Shaping a minibinder for a cyclic nucleotide-binding domain

The target is a cyclic nucleotide-binding domain-containing protein from Gammaproteobacteria. Its binding site spans helices near both ends of the chain, together with neighbouring strands and loops.

Target sequence: MTLQELFEEYAALKQYRPGEIIFKAGEAGIEMYLIQSGEVEIHNGKNLIRTLKPGDLFGEMALIGNEPRSATAIAKTHCNLIPVDENRFLFLVRQNPYFSLYVMEILATRLRSHV

Starting binder, a helical protein of 94 residues: SREERHARLFERVKELLRSPPGKEEAEELISLFFEIMYLRRRGEIPPEAVDELLADIAEEFGGDPEIAEILKTPDRNAALLKLAALYVRRAEEQ

This is the structural model for those sequences.
């Protein structure tokens, strides 16, 4: 992977309209998402589990755990999402060590809120 | 001090925004925004400090129509991430 290819991936956004499904529970996936703008709902079946805002991340279990999507993600508003696959994750960590701390703080907070 | 730390971060952000867009400048800007967002989550940078940074950017860079449009974004994290994306795009257009 060249620096140009990785650099262009920073700018690659996926856009969703309100109500569009980003992914469904049980689907295979290779990337997580960082929310640039908009809000995303995470559902387990019919239950709304959480609403995510800009700066939040989701879909991490497919990237980190190599598991099918554990929930359904739906755009609540118009969303711009930054897709992060394994190569981009490793590049971001290498270039931006605070990215790794930021991701870990989000995940740690979610774990603590369960208890 | 926390105040000295985030003042240095904020001044560096503004320095990079004054610079011509480049790959290294865009990468540093992204890094600073993740540092700011991380420190906000830890409670080390209060939200009003980021509001002041965004206001400083609006005052100094409001003549740039793309920056001015981004600064209408109400969410602080969204504004920072959009600024980073703008500078990545500008660096690619060089």
């Amino acid at each position: 992977m060249t620096l140009q290819e990785l650099f262009e991936e920073y700018a690659a956004l996926k856009q969703y309209r309100p109500g569009e499904i980003i992914f469904k529970a049980g689907e295979a996936g290779i990337e997580m998402y960082l929310i640039q703008s908009g809000e995303v709902e995470i559902h387990n079946g019919k239950n709304l589990i959480r609403t995510l805002k800009p700066g939040d991340l989701f879909g991490e279990m497919a990237l980190i755990g190599n598991e099918p999507r554990s929930a359904t993600a739906i755009a609540k508003t118009h969303c711009n999402l930054i897709p992060v696959d394994e190569n981009r994750f490793l590049f971001l960590v290498r270039q931006n060590p605070y990215f790794s701390l930021y991701v870990m703080e989000i995940l740690a907070t979610r774990l603590r809120s369960h208890v | 001090s926390r105040e000295e730390r985030h003042a240095r971060l904020f001044e560096r952000v503004k320095e990079l925004l004054r610079s011509p867009p480049g790959k290294e400048e865009a990468e540093e800007l992204i890094s600073l925004f993740f540092e700011i967002m991380y420190l906000r989550r830890r409670g080390e940078i209060p939200p009003e400090a980021v509001d002041e940074l965004l206001a400083d950017i609006a005052e100094e860079f409001g003549g740039d129509p793309e920056i001015a449009e981004i600064l209408k974004t109400p969410d602080r994290n969204a504004a920072l991430l959009k600024l980073a994306a703008l500078y990545v795009r500008r660096a690619e257009e060089q």

The binder's helix 2 lies against target F7, Y10 and the stretch from N96 to T109, while its helix 5 reaches target F7, E8, Q36, S37 and P54. Every structure and binding effect here, however plausible, is computed and not measured. Each variant is made from the best design so far, called the template, and compared with it. Mutations are always in the binder.

What does K23S+A78L, in helices 2 and 5, do to the starting design?

Result: The predicted effect is strongly negative, and the model cannot place the binder with confidence. In the template, K23 rests against target F7, and A78 against target S37 and P54. Serine may be too short to reach the ring, or leucine too bulky for the space alanine fills.

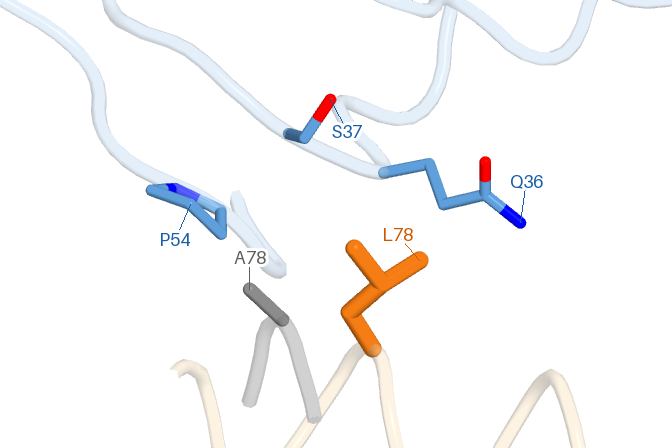
A78L beside target Q36, S37 and P54, with the old side chain gray, the new one orange and target residues blue, as in all the close-ups. These views use one predicted model apiece and draw its polar contacts as dashes; the discussion ignores those that don't recur across predictions.

How does K23I+S31N+A78H fare?

Result: By the model, this variant is far less likely to bind, and it has no reliable pose. Besides changing the same two positions, it replaces S31 in helix 2, whose backbone hydrogen-bonds to target N96. Histidine might crowd position 78, but no single mutation can be blamed.

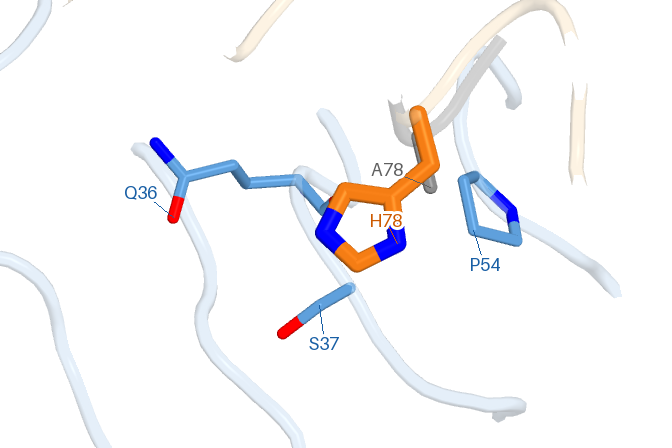
A78H near target Q36, S37 and P54.

What happens with K23Y+L81I?

Result: Predicted binding is much weaker. Y23 keeps target F7, adds target L3 and Q4, and hydrogen-bonds to Q4. In helix 5, I81 meets target Q36 just as leucine does. Binder I30 gains target F7, while A78 loses target S37. These contacts do not explain so large a decline, and they show that added contacts need not mean a better design.

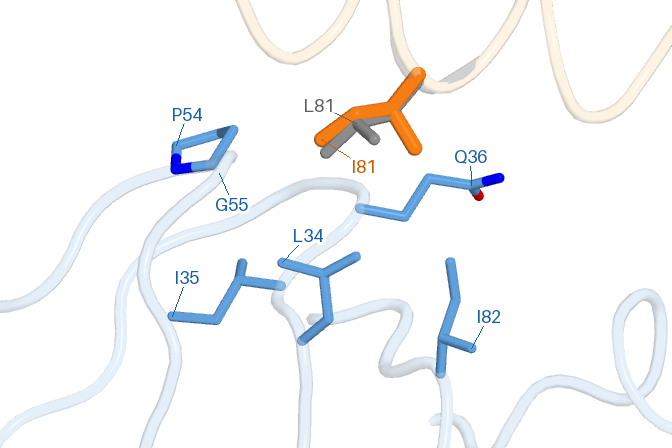
L81I among target L34, I35, Q36, P54, G55 and I82.

Does E35D+Y38F+E92R change the picture?

Result: The modelled interface deteriorates sharply, leaving no dependable arrangement to inspect. In the template, E35 and Y38 of helix 2 both lie against target Y98, and Y38 also covers target L101, Y102 and E105. E92 hydrogen-bonds to the backbone of target E8. A shorter acid, a missing hydroxyl or a reversed charge could each contribute.

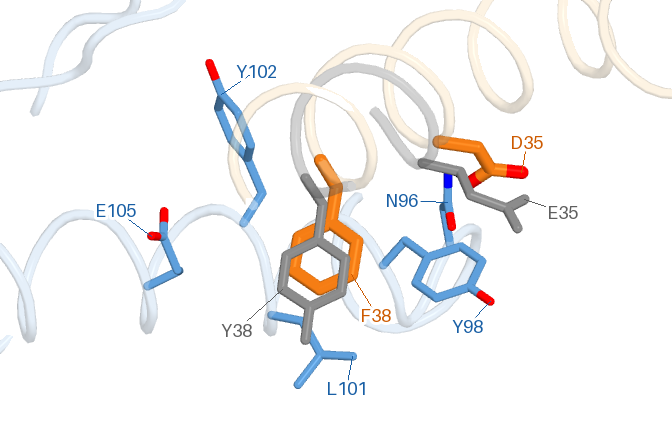
Y38F and E35D with target N96, Y98, L101, Y102 and E105.

What about two leucines, K23L+A91L?

Result: Predicted binding is weaker. K23 and A91 both touch target F7 in the template, but neither leucine holds a steady contact with the target. Binder A26 also loses F7, and A78 loses target S37. Greater hydrophobicity apparently achieves little unless the shape fits.

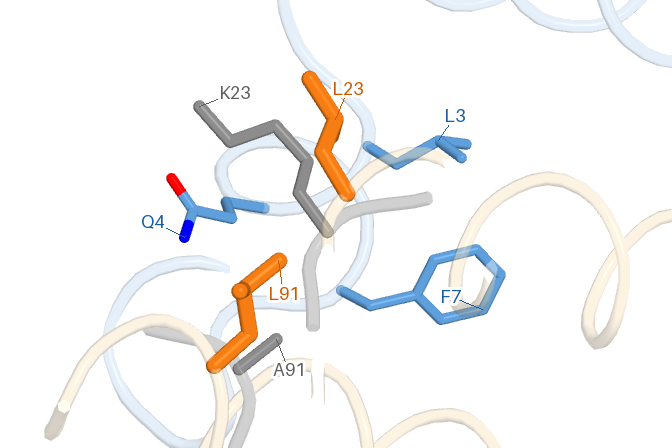
K23L and A91L near target L3, Q4 and F7.

How does the model respond to E35Q+R41H, both in helix 2?

Result: The effect on predicted binding is large and negative, and the binder's position becomes uncertain. The template's R41 extends along target Y102, E105 and I106 and hydrogen-bonds to target T109. Histidine is shorter and mostly uncharged, so it plausibly cannot do this job, although E35Q changes alongside it.

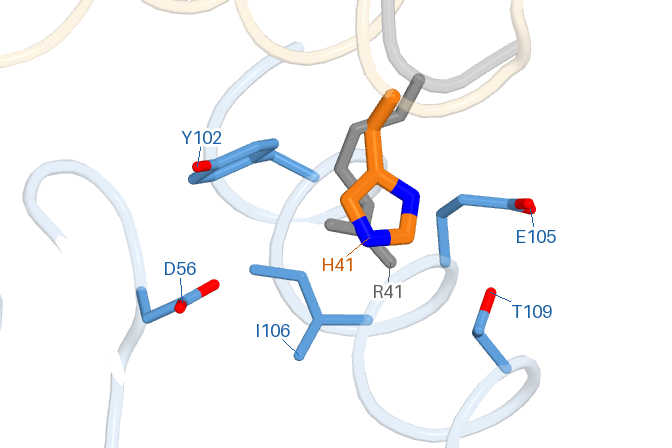
R41H facing target D56, Y102, E105, I106 and T109.

What follows from S31N+E35Q+A49E?

Result: The modelled interface improves, and this variant becomes the template. N31 keeps the backbone hydrogen bond to target N96, and now also lies against target Y98 and hydrogen-bonds to its backbone. Q35 adds a hydrogen bond to Y98 too. Amides can both donate and accept hydrogen bonds, which may suit this spot. Position 49, in helix 3, has no steady target contact before or after. Binder R41 gains a salt bridge to target D56, and A26 loses target F7.

S31N and E35Q each appear in an earlier variant that fares badly, which suggests that their partners there do the damage.

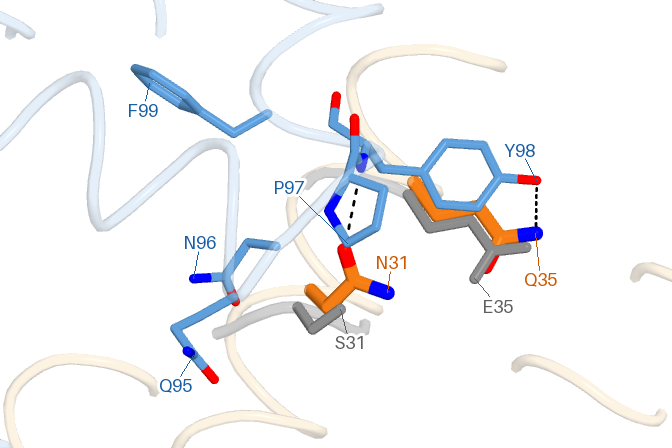
S31N and E35Q along target Q95, N96, P97, Y98 and F99.

What does E27F+V88Q+E92L do to this template?

Result: Predicted binding is stronger, and all three mutations are carried forward. In helix 2, E27 touches target F7 and Q95; F27 adds target L3 and F91, plus a backbone hydrogen bond to target N96. An aromatic ring seems well matched to this largely nonpolar patch. L92 trades a hydrogen bond to the backbone of target E8 for packing on F7 and E8, and removes an acid beside an acid. Q88 keeps F7 but leaves target Y10.

Elsewhere, binder K23 bonds to target Q4, and A26 and A91 gain F7, while the N31 backbone bond and the R41 bridge to target D56 disappear. The credit belongs to the set.

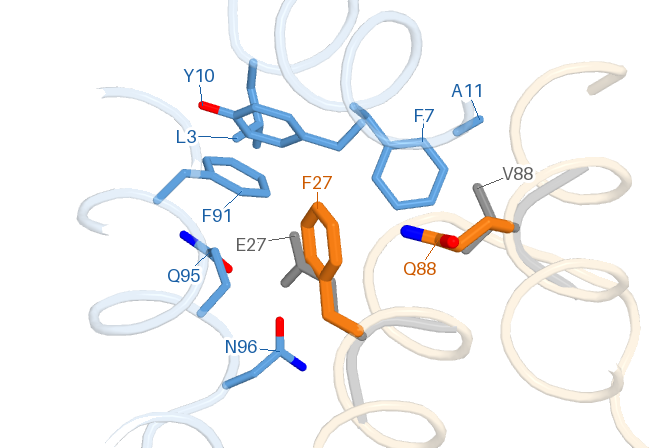
E27F and V88Q with target L3, F7, Y10, A11, F91, Q95 and N96.

How does F27R+N77D compare?

Result: The variant is less likely to bind, by the model. R27 hydrogen-bonds to the backbone of target Q95 but gives up target L3, F7 and F91. In helix 5, N77 hydrogen-bonds to the backbone of target P54, whereas D77 only grazes that area. Aspartate lacks the amide's donor group, which probably costs this bond. Binder R41 regains its bridge to target D56, evidently without making up the difference.

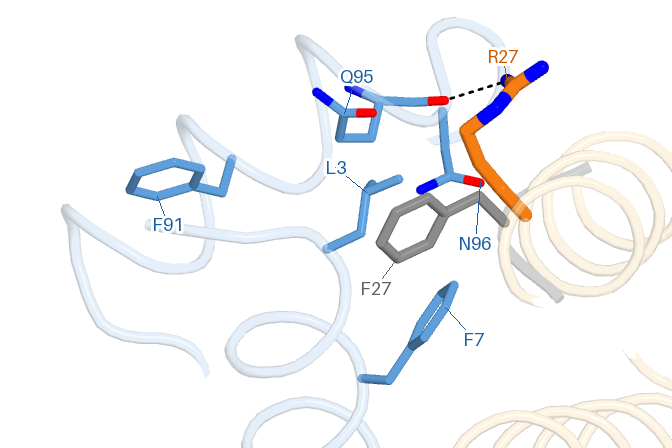
F27R beside target L3, F7, F91, Q95 and N96.

What is the effect of F34M+R41M+D75Y?

Result: The predicted effect is heavily negative, with no convincing complex. The template's F34, in helix 2, nestles among target L34, Y98, F99 and Y102. R41 now forms a salt bridge with target E105, and the loop residue D75 rests on target P54. The methionines remove a ring and a charge that both look useful, though the bulky Y75 could also interfere.

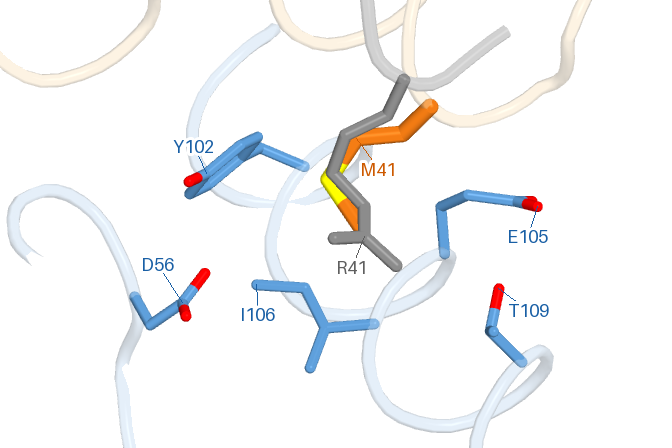
R41M near target D56, Y102, E105, I106 and T109.

And F27Q+N31I+N77E?

Result: Predicted binding becomes far weaker, and no trustworthy pose emerges. Glutamine replaces the ring that meets target F7 and F91. Neither isoleucine nor glutamate has the amide that N31 and N77 offer to the target backbone at Y98 and P54. Any of these losses might matter.

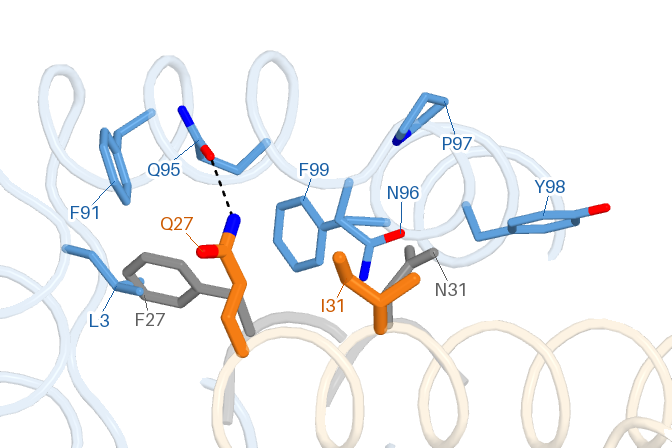
F27Q and N31I with target L3, F91, Q95, N96, P97, Y98 and F99.

What comes of I30T+T73E, in helix 2 and a loop?

Result: The predicted effect is positive, and this is the new template. T30 touches target N96 as I30 does, and a small polar residue may be a better neighbour for that amide. E73 just brushes target S37, where T73 has no steady contact. Binder N31 recovers its backbone bond to N96 while F27 loses its own; A78 regains target S37, and A26 loses target F7. These modest shifts do not clearly account for the gain.

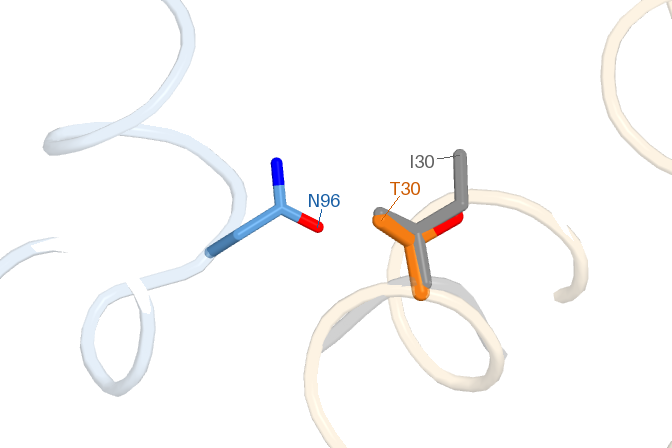
I30T next to target N96.

How does E73K+A78R+L92S perform?

Result: The modelled interface deteriorates. K73 loses the faint touch on target S37, and S92 keeps target F7 but no longer reaches target E8. R78 still meets target S37 and P54, so a large residue can be accommodated here, and binder N77 adds target G55. Reduced packing at position 92 or the added positive charge may be responsible.

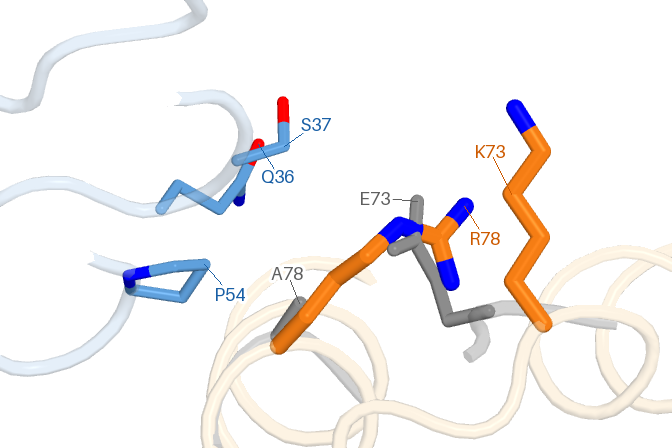
A78R and E73K near target Q36, S37 and P54.

What about F34Y+R42H, both in helix 2?

Result: By the model, binding is less likely. Y34 touches the same target residues as F34, namely L34, Y98, F99 and Y102, and H42 skims target E105 as R42 does. The contacts therefore offer no explanation. Burying a hydroxyl in a nonpolar pocket may carry a cost, as may losing a positive charge near E105.

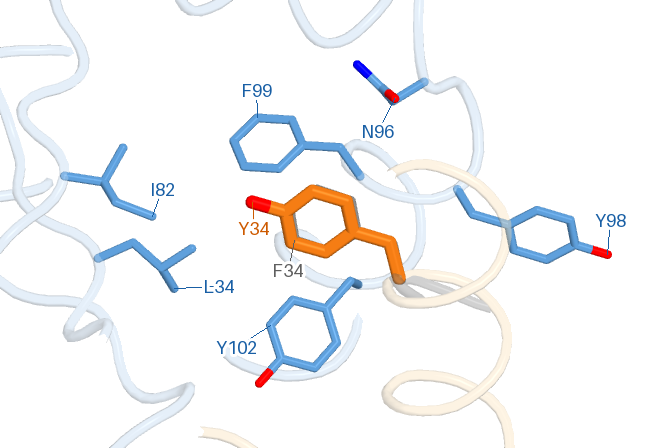
F34Y among target L34, I82, N96, Y98, F99 and Y102.

Where does Y38D+A85L lead?

Result: Predicted binding is very much weaker, and the model settles on no clear placement. Aspartate removes the broad ring lying across target Y98, L101 and Y102, and would put a negative charge near target E105. That is a likely cause, but L85 also adds bulk in helix 5, where alanine scarcely meets target Q36.

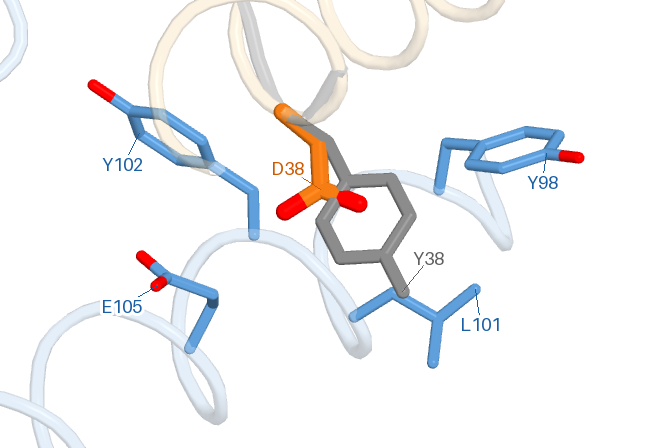
Y38D, laid onto the template's pose, with target Y98, L101, Y102 and E105.

What happens with F34I+L92Y?

Result: The modelled interface deteriorates greatly. I34 keeps target Y98 and F99 but loses target L34 and Y102. Nearby, binder T30 loses target N96, and N31 loses both its packing and its hydrogen bond at Y98. Y92 keeps target F7 and E8 and adds Q4. The losses cluster around position 34, suggesting that isoleucine fills the pocket poorly.

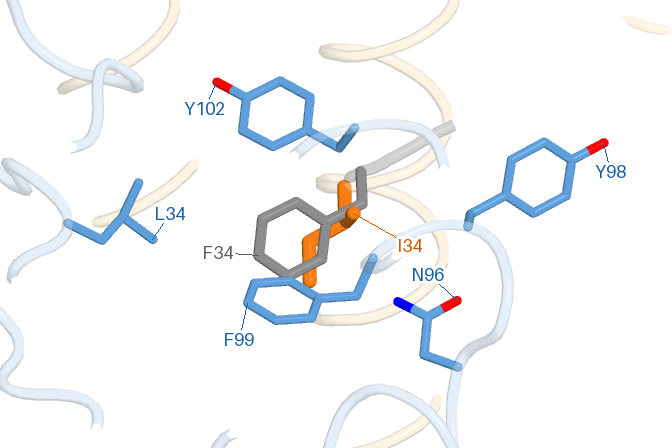
F34I with target L34, N96, Y98, F99 and Y102.

How does F27K+L81V+E93P fare?

Result: This variant is much less likely to bind, by the model. K27 hydrogen-bonds to target Q95 but, like arginine, gives up target F7 and F91. V81 retains target Q36, and P93 newly touches target Q4, though proline may disturb the end of helix 5. Binder K23 loses its bond to Q4, and A78 loses target S37. Again, a polar contact at position 27 seems a poor exchange for the ring.

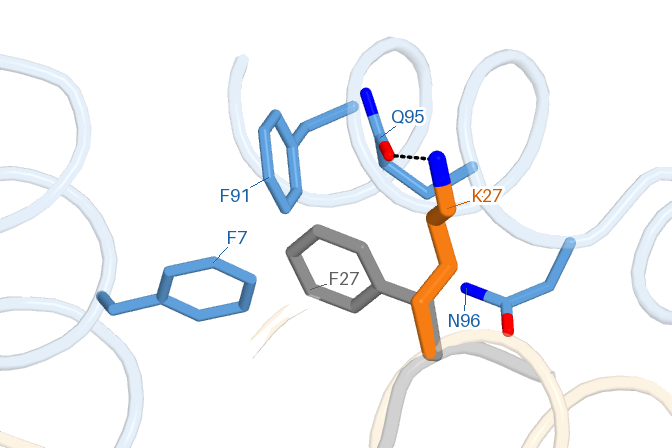
F27K beside target F7, F91, Q95 and N96.

The best design overall is the template reached with I30T+T73E. It carries E27F+I30T+S31N+E35Q+A49E+T73E+V88Q+E92L, has a confidently modelled interface, and is predicted to bind far more strongly than the start.

Final sequence: SREERHARLFERVKELLRSPPGKEEAFELTNLFFQIMYLRRRGEIPPEEVDELLADIAEEFGGDPEIAEILKEPDRNAALLKLAALYQRRALEQ

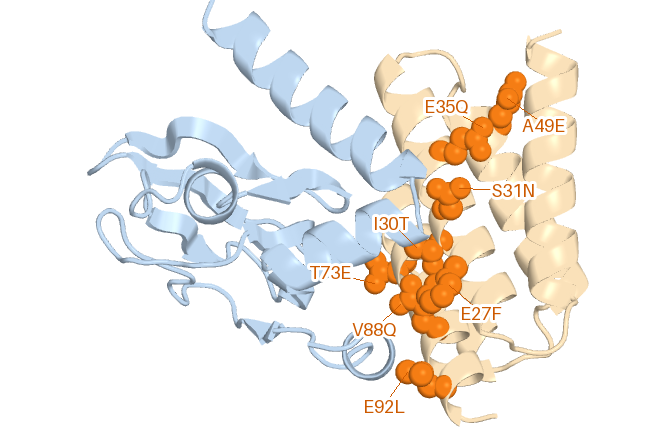
The final complex, with the target pale blue, the binder pale orange and the side chains that differ from the start as orange spheres.

What this target wants is inferred from mutations made in groups. The predictions favor an aromatic face on binder helix 2: F27 against target F7 and F91, F34 in the pocket of target L34, Y98, F99 and Y102, and Y38 across target Y98 to E105. They favor amides at binder 31 and 35 beside target Y98, threonine at 30 by target N96, and the long, positive R41 near target E105. In helix 5, they favor N77 bonding to the backbone of target P54, a small A78, L81 against target Q36, and A91 and L92 against target F7, which binder K23 also meets.

The predictions disfavor variants that replace F27 with a polar residue, change F34 or Y38 even conservatively, remove R41, make position 77 acidic, enlarge A78, shorten or branch L81 differently, or replace K23.